# Reshaping a nanobody against a YkgJ family cysteine cluster protein

The starting design is a nanobody (VHH) modelled against a YkgJ family cysteine cluster protein from Thermoprotei. Every structure and binding outcome here is computed, not measured.

Target: MVLTLEDIERITAAGYRLEEFAEYRDGFVRLRNVDGHCVFLDPATGRCRIYPVRPLGCRLYPLVYDPVRDEVLVDDLCPRADEVRRAVGDPNRYRYVMRRLLRSALRTAQVYGEALRNTYPSPKE

Starting nanobody: QVQLVESGGGLVQPRGSLRLSCAASGFTDDIEFMSWYRQAPGKEREMVSTILIGDDDPNYSDSVKGRFTISRDNAKNTVYLHMNSLKPEDTAVYYCNAFLGFEFPWGQGTQVTVSS

Predicted structure:
Amino acid sequence: MVLTLEDIERITAAGYRLEEFAEYRDGFVRLRNVDGHCVFLDPATGRCRIYPVRPLGCRLYPLVYDPVRDEVLVDDLCPRADEVRRAVGDPNRYRYVMRRLLRSALRTAQVYGEALRNTYPSPKE
Amino acid sequence: QVQLVESGGGLVQPRGSLRLSCAASGFTDDIEFMSWYRQAPGKEREMVSTILIGDDDPNYSDSVKGRFTISRDNAKNTVYLHMNSLKPEDTAVYYCNAFLGFEFPWGQGTQVTVSS
């Protein structure tokens, strides 16, 4: 999940350090995954530990954005994906909100990208 | 279920102003954002403005930026569209929409007509 500057401000204000929850990967600052799930997933309950301050991208789920095609899609991994596709009509109606997410994510990469590259290991070569 | 009711449409002169309201009722706690869309005759429905619930930083389409303002009354679950400097090309049915992740309710629409 890509992070905005506002996401980082909210999560750090809730008492988390940046290196606990964020990594730089593929040109963006993203939520870390741990053991195949979000760093903030409580595996015992299946709930998000930071639900009240969750990132903008999590609030927009199951809608996801393909920035290369400039398309909004319903995530195929969502158990209710077919129901959502029927209900949403044209998901590209939400393109403006998704573009805002992308612009904010690019600013986050500009501000925090260098620091996070030095904090977390790169993918194995 | 969430239900949306738009109001405030009407006939207005060019450069005039109008305020639309969208009242949300039902199970509104899960609304993530609310939007205004519009549809002119023979055109597709297009986004006008969006506001994230609990956020003060709204989005606007380029065609209305600087002229329209979206705002919210948290106590009433009501979103407003303040339309200023109206132009004949703003003539359309204006629709309210809410995003709840798995539901995408629409209002019935309110007609705005800007005389030429």

Residues are numbered sequentially along each chain, not by an antibody scheme.

The nanobody sits on a largely helical surface. Its CDR3 lies against a hydrophobic patch that includes target L60, L63, V84 and Y94, while CDR1 and CDR2 reach target R54, R59 and R100. Framework residues lean on target R93 and Y96.

Each variant is compared with the reference, the best design so far, and replaces it only if predicted to be better. All substitutions are in the binder.

## F to M at position 102, F to L at position 104

In CDR3, F102 rests against target P62, C78, R80 and V84, and F104 against target V84, A87, V88 and Y94. This variant is predicted to be far less able to bind. No reliable complex emerges, perhaps because flexible aliphatic chains cannot replace the broad faces of the rings.

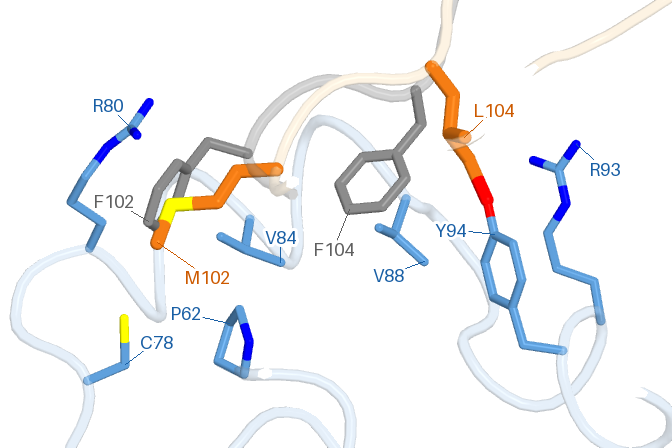
F to M at position 102 and F to L at position 104 near target P62, V84 and Y94, with old side chains gray, new ones orange and target residues blue. Dashes in these pictures mark polar contacts in a single prediction; only those that persist from model to model count as bonds in the text.

## I to Q at position 53, F to M at position 104

The backbone of CDR2's I53 hydrogen-bonds to target R59, while F104 covers target V84, A87, V88 and Y94. In silico, the pair looks like a major downgrade, and its placement is uncertain. Glutamine could keep a backbone bond, so losing the ring is the likelier cause.

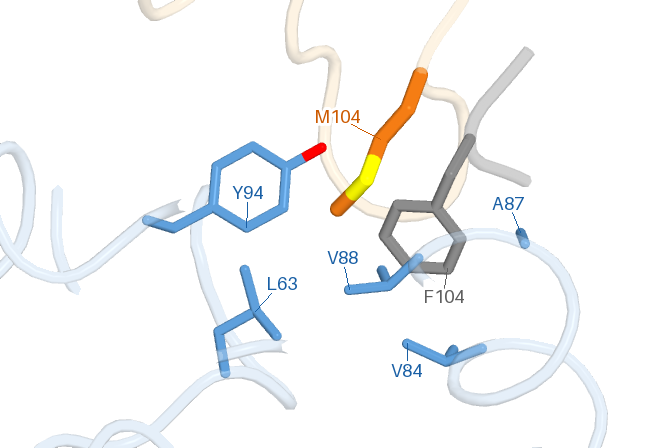
F to M at position 104, with target L63, V84, V88 and Y94.

## D to I at position 55, F to G at position 102

D55 in CDR2 only grazes target R100, whereas F102 lies against target P62, C78, R80 and V84. Relative to the reference, these substitutions are likely very detrimental to binding. The model finds no convincing arrangement. Glycine removes the side chain and loosens the loop, either of which could matter.

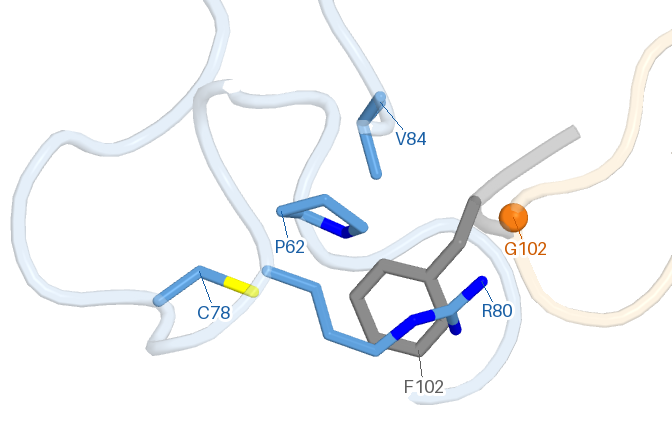
F to G at position 102, with target P62, C78, R80 and V84.

## D to F at position 57, F to Y at position 104

D57 in CDR2 meets target R100 through a salt bridge, a backbone hydrogen bond and packing. F104 occupies the patch around target V88. These substitutions should make binding much weaker, and no dependable pose is found. Losing the charge pair and pushing a hydroxyl into nonpolar surroundings are both plausible costs.

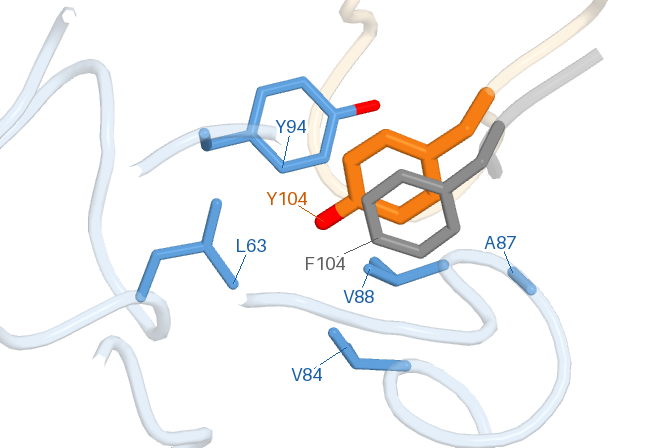
F to Y at position 104, with target V84, A87, V88 and Y94.

## F to Y at position 33, F to W at position 99

F33 in CDR1 contacts target L60, Y94 and V97, and F99 in CDR3 contacts target L60, L63 and Y94. The variant is predicted to associate far less readily than the reference. Its position is unresolved, possibly because enlarging both rings crowds their shared patch.

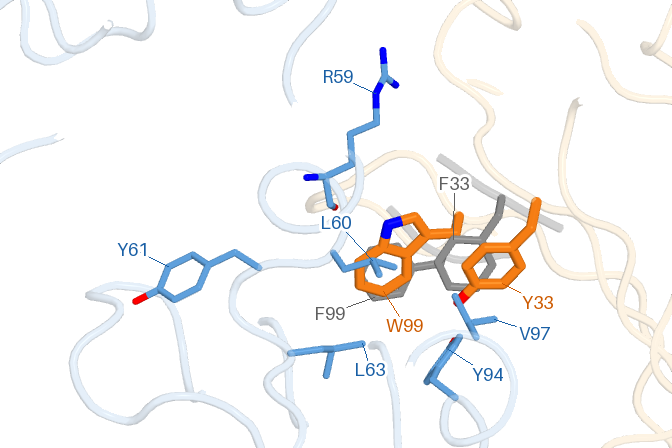
F to Y at position 33 and F to W at position 99, with target L60, L63, Y94 and V97.

## L to F at position 52, G to P at position 101

L52 in CDR2 touches target L56 and R100, while G101 in CDR3 brushes target Y61, P62 and V84. The predicted hold on the target is tighter, and both substitutions enter the reference.

F52 lies against target L56 and V97, and P101 makes no lasting contact. Binder N59 gains a hydrogen bond to target R100, as does the backbone of binder Y60 to target Y96. Binder D57 stops packing against target R100, and F102 leaves target C78. The ring may fill its site better, or proline may stiffen CDR3; the pair does not separate these effects.

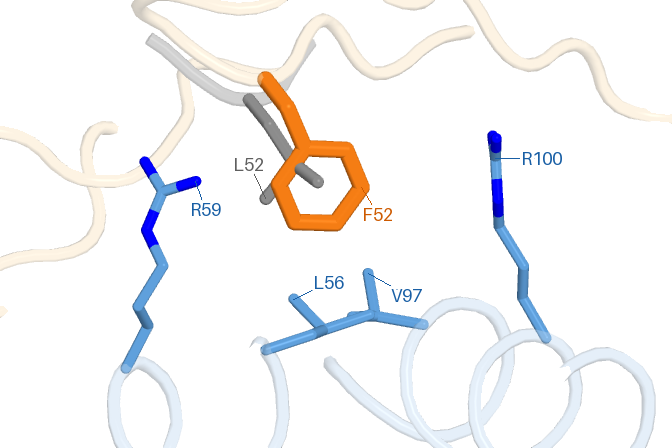
L to F at position 52, with target L56, R59, V97 and R100.

## N to M at position 59, F to G at position 104

Binder N59, in CDR2, touches target Y96 and hydrogen-bonds to target R100. F104 still covers target V84, A87, V88 and Y94. The variant is expected to be much less able to bind, and cannot be placed with confidence. It gives up both a polar side chain and a large hydrophobic one, and either loss could be responsible.

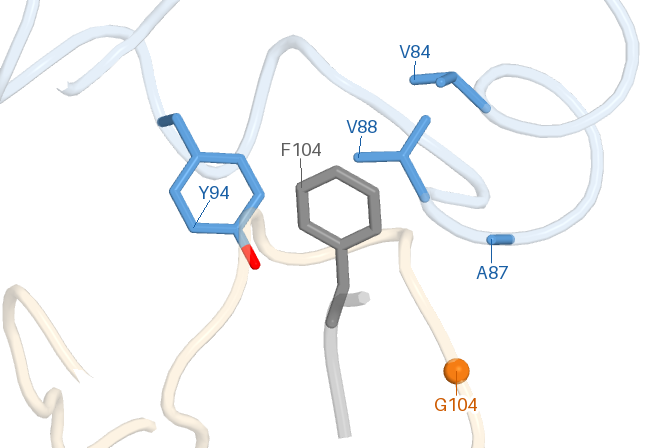
F to G at position 104, laid onto the earlier design's pose, with target V84, A87, V88 and Y94.

## D to I at position 55, F to G at position 102

In the current reference, D55 forms a salt bridge with target R10, and F102 contacts target P62, R80 and V84. Computationally, the pair looks like a downgrade. I55 only skims target R10 and R59, and G102 hardly reaches target V84 and A87. The lost charge pair and lost ring probably account for the decline.

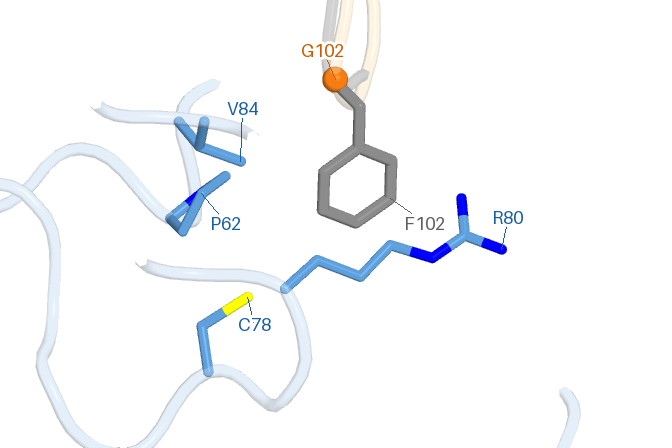
F to G at position 102, with target P62, C78, R80 and V84.

## A to Y at position 98, F to I at position 99

A98 in CDR3 has marginal contact with target Y94, while F99 sits against target L60, L63 and Y94. Together, the substitutions are likely to harm binding severely. No trustworthy complex results. Tyrosine may not fit where alanine sits, or isoleucine's branch near the backbone may suit the loop poorly.

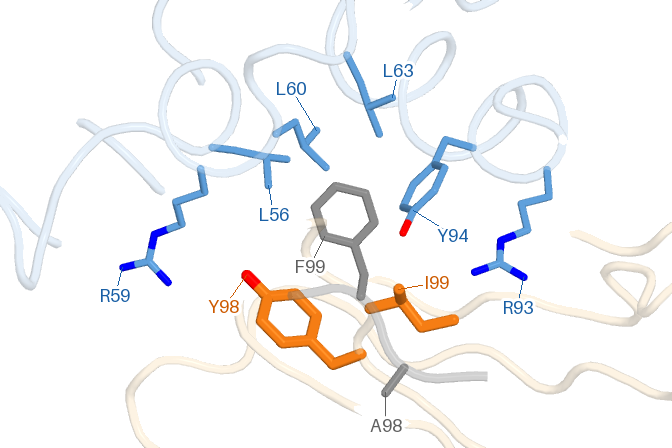
A to Y at position 98 and F to I at position 99, with target L60, L63, R93 and Y94.

## I to H at position 53, D to Q at position 57

I53 bonds to target R59 through its backbone, and D57 forms a salt bridge with target R100. These substitutions should make little difference to binding, so the reference stays. H53 keeps the backbone bond, Q57 trades the salt bridge for a backbone hydrogen bond to R100, and binder Y60 loses its bond to target Y96. This suggests that the charge at position 57 is dispensable here.

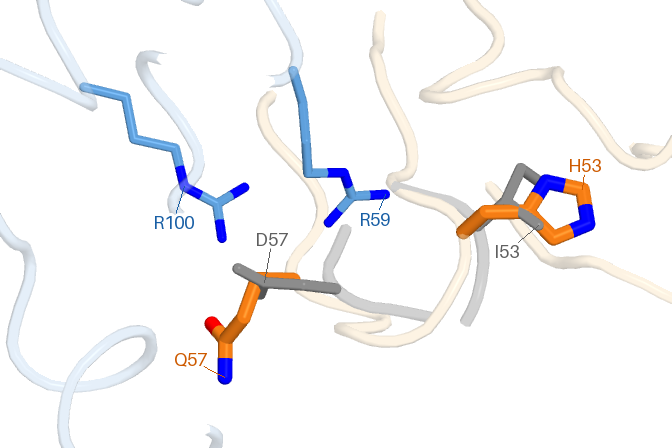
I to H at position 53 and D to Q at position 57, with target R59 and R100.

## D to E at position 30, F to G at position 33

D30 in CDR1 has no consistent target contact, while F33 rests on target L60 and Y94. Modelled association is far poorer than for the reference, with no settled pose. Removing the ring from the hydrophobic patch seems more consequential than lengthening an unengaged acid.

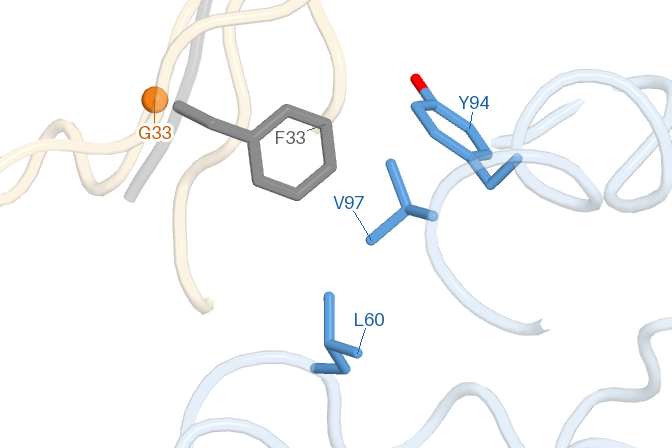
F to G at position 33, laid onto the earlier design's pose, with target L60, Y94 and V97.

## N to K at position 97, F to G at position 102

Binder N97, in CDR3, nestles against target Y94 and hydrogen-bonds to it. F102 contacts target P62, R80 and V84. The predicted hold becomes much looser, and the binding geometry is uncertain. Beyond the missing ring, a long, positive lysine may fit badly on this arginine-rich face.

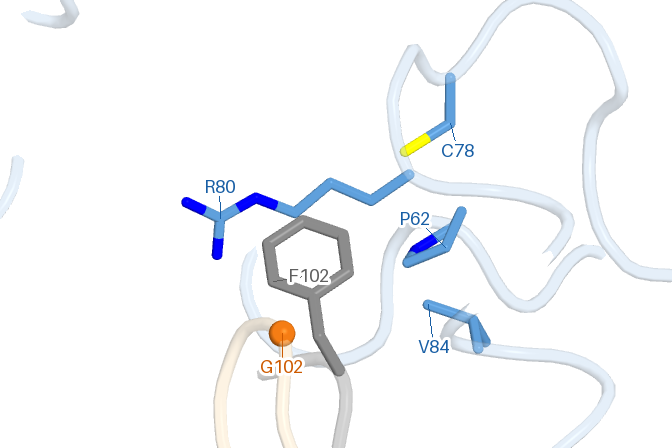
F to G at position 102, with target P62, C78, R80 and V84.

## D to A at position 57, A to S at position 98, F to Y at position 102

D57 pairs with target R100, A98 grazes target Y94, and F102 meets target P62, R80 and V84. This variant is predicted to be far less capable of binding.

A57 and S98 make only faint contact, and Y102 keeps target R80 and V84 but loses P62. Binder F52 gains contact with target R100, but binder N59 loses its hydrogen bond there, and binder E32 and I53 lose their backbone bonds to target R59. These scattered losses suggest a poorer fit across the loops.

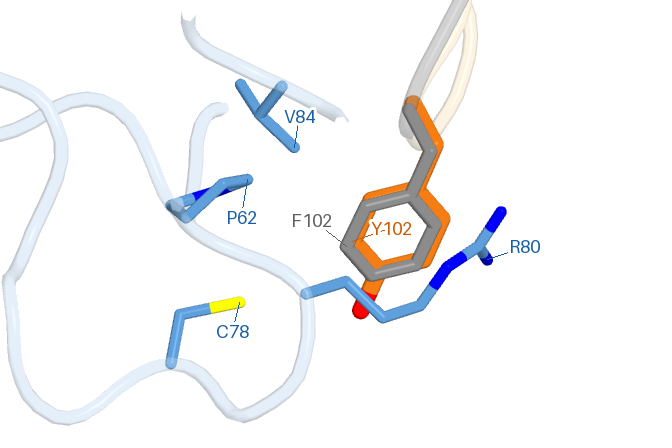
F to Y at position 102, with target P62, C78, R80 and V84.

## F to Y at position 52, D to E at position 55, F to L at position 99

F52 touches target L56 and V97, D55 pairs with target R10, and F99 contacts target L60, L63 and Y94. In silico, the combination looks like an upgrade, and it becomes the reference.

The pose shifts. Y52 meets target L56 and R100, and L99 meets target L60, Y94 and V97. Binder F104 extends to target L63, and F33 moves from target L60 to L56. Binder E32 gains target L60 but loses its salt bridge to target R54 and backbone bond to target R59. E55 lies against target E6, a like-charge pairing that does not explain the gain. The smaller leucine may let the hydrophobic residues settle better, though no substitution is isolated.

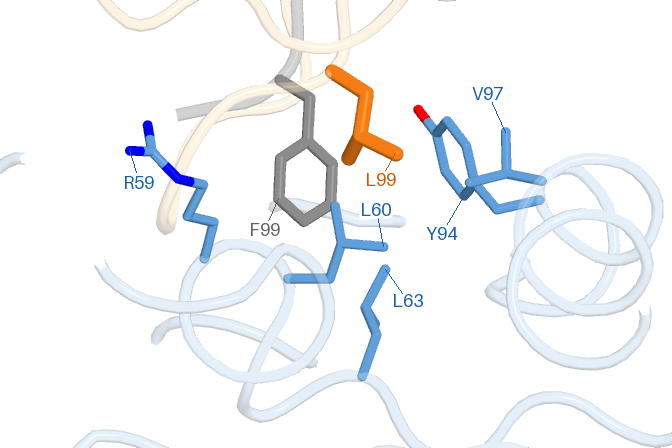
F to L at position 99, with target L60, L63, Y94 and V97.

## L to V at position 99, F to N at position 102, F to M at position 104

L99 contacts target L60, Y94 and V97, while F102 and F104 span the target from P62 and R80 to V88 and Y94. These substitutions are likely to be strongly unfavorable for binding. No credible complex is obtained, probably because CDR3 sheds too much hydrophobic surface.

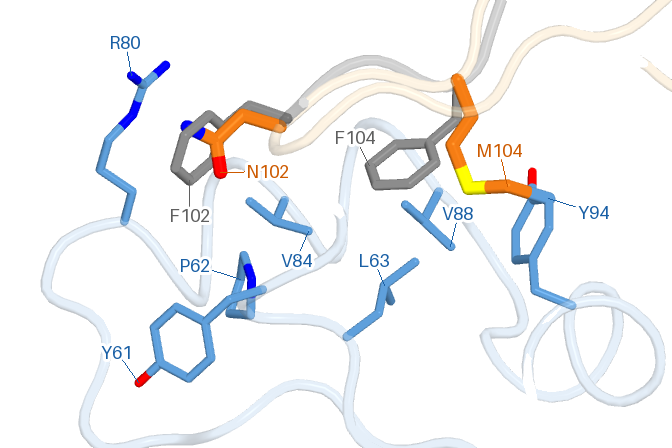
F to N at position 102 and F to M at position 104, with target P62, R80, V84 and Y94.

## E to P at position 32, N to R at position 97

E32 in CDR1 touches target L56 and L60 and forms a salt bridge with target R59. Binder N97 hydrogen-bonds to target Y94. The substitutions should weaken binding greatly, and the model cannot seat the variant reliably. Proline removes a charge partner and constrains CDR1, while arginine, like lysine, may be too long and positive for position 97.

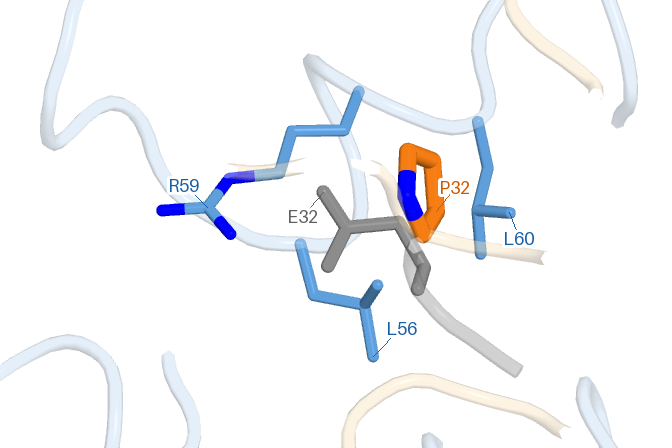
E to P at position 32, with target L56, R59 and L60.

## E to D at position 32, G to A at position 54

E32 lies along target L56, R59 and L60, pairing with the arginine. G54 in CDR2 has no stable contact. The variant is predicted to associate more readily, and both substitutions are kept.

D32 retains the salt bridge to target R59 but leaves the leucines, and A54 stays unengaged. Binder D30 gains a salt bridge and a backbone hydrogen bond to R59. The shorter acid may let CDR1 close around this arginine, although alanine could also help by restraining CDR2.

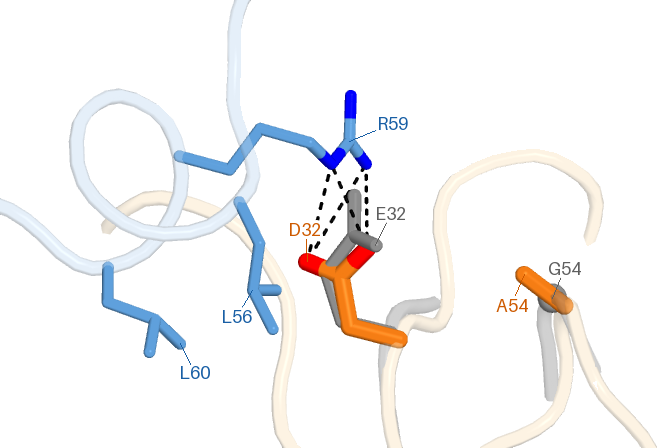
E to D at position 32 and G to A at position 54, with target L56, R59 and L60.

## What this target wants from a binder

The best design carries D32, Y52, A54, E55, L99 and P101. It is predicted to bind far better than the starting design, with a confidently modelled interface.

Final nanobody: QVQLVESGGGLVQPRGSLRLSCAASGFTDDIDFMSWYRQAPGKEREMVSTIYIAEDDPNYSDSVKGRFTISRDNAKNTVYLHMNSLKPEDTAVYYCNALLPFEFPWGQGTQVTVSS

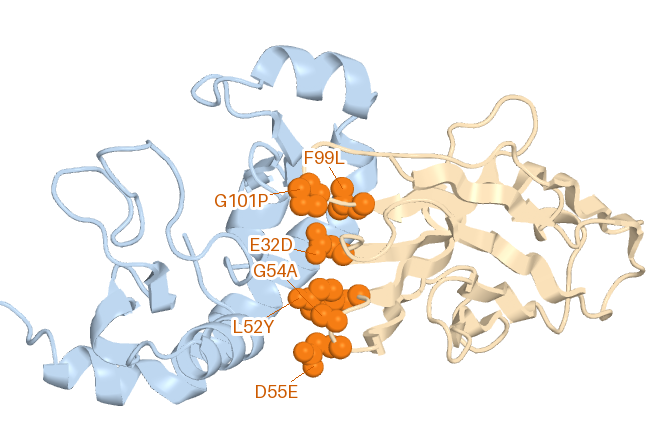
The whole final complex, with the target pale blue, the binder pale orange and side chains that differ from the start as orange spheres.

The predictions favor hydrophobic coverage at the center. Binder F102 covers target P62, R80 and V84, and F104 covers target L63, V84, A87, V88 and Y94. Every variant replacing either ring fares worse, even with tyrosine, though always alongside other substitutions. Binder L99 fits against target L60, Y94 and V97, while the aromatic F33 and Y52 meet target L56 and R100.

Around this core, the models favor acids facing target R59, supplied by binder D30 and D32, and a small polar side chain, binder N97, beside target Y94. Binder D57 pairs with target R100, although a variant with glutamine there is predicted to do about as well. Framework Y37 and W106 rest against target R93, and M47 against target Y96.

The predictions argue against stripping the rings at binder positions 33, 102 and 104, enlarging positions 33 and 99 together, or placing long positive side chains at position 97. Because the substitutions come in groups, these preferences remain inferences.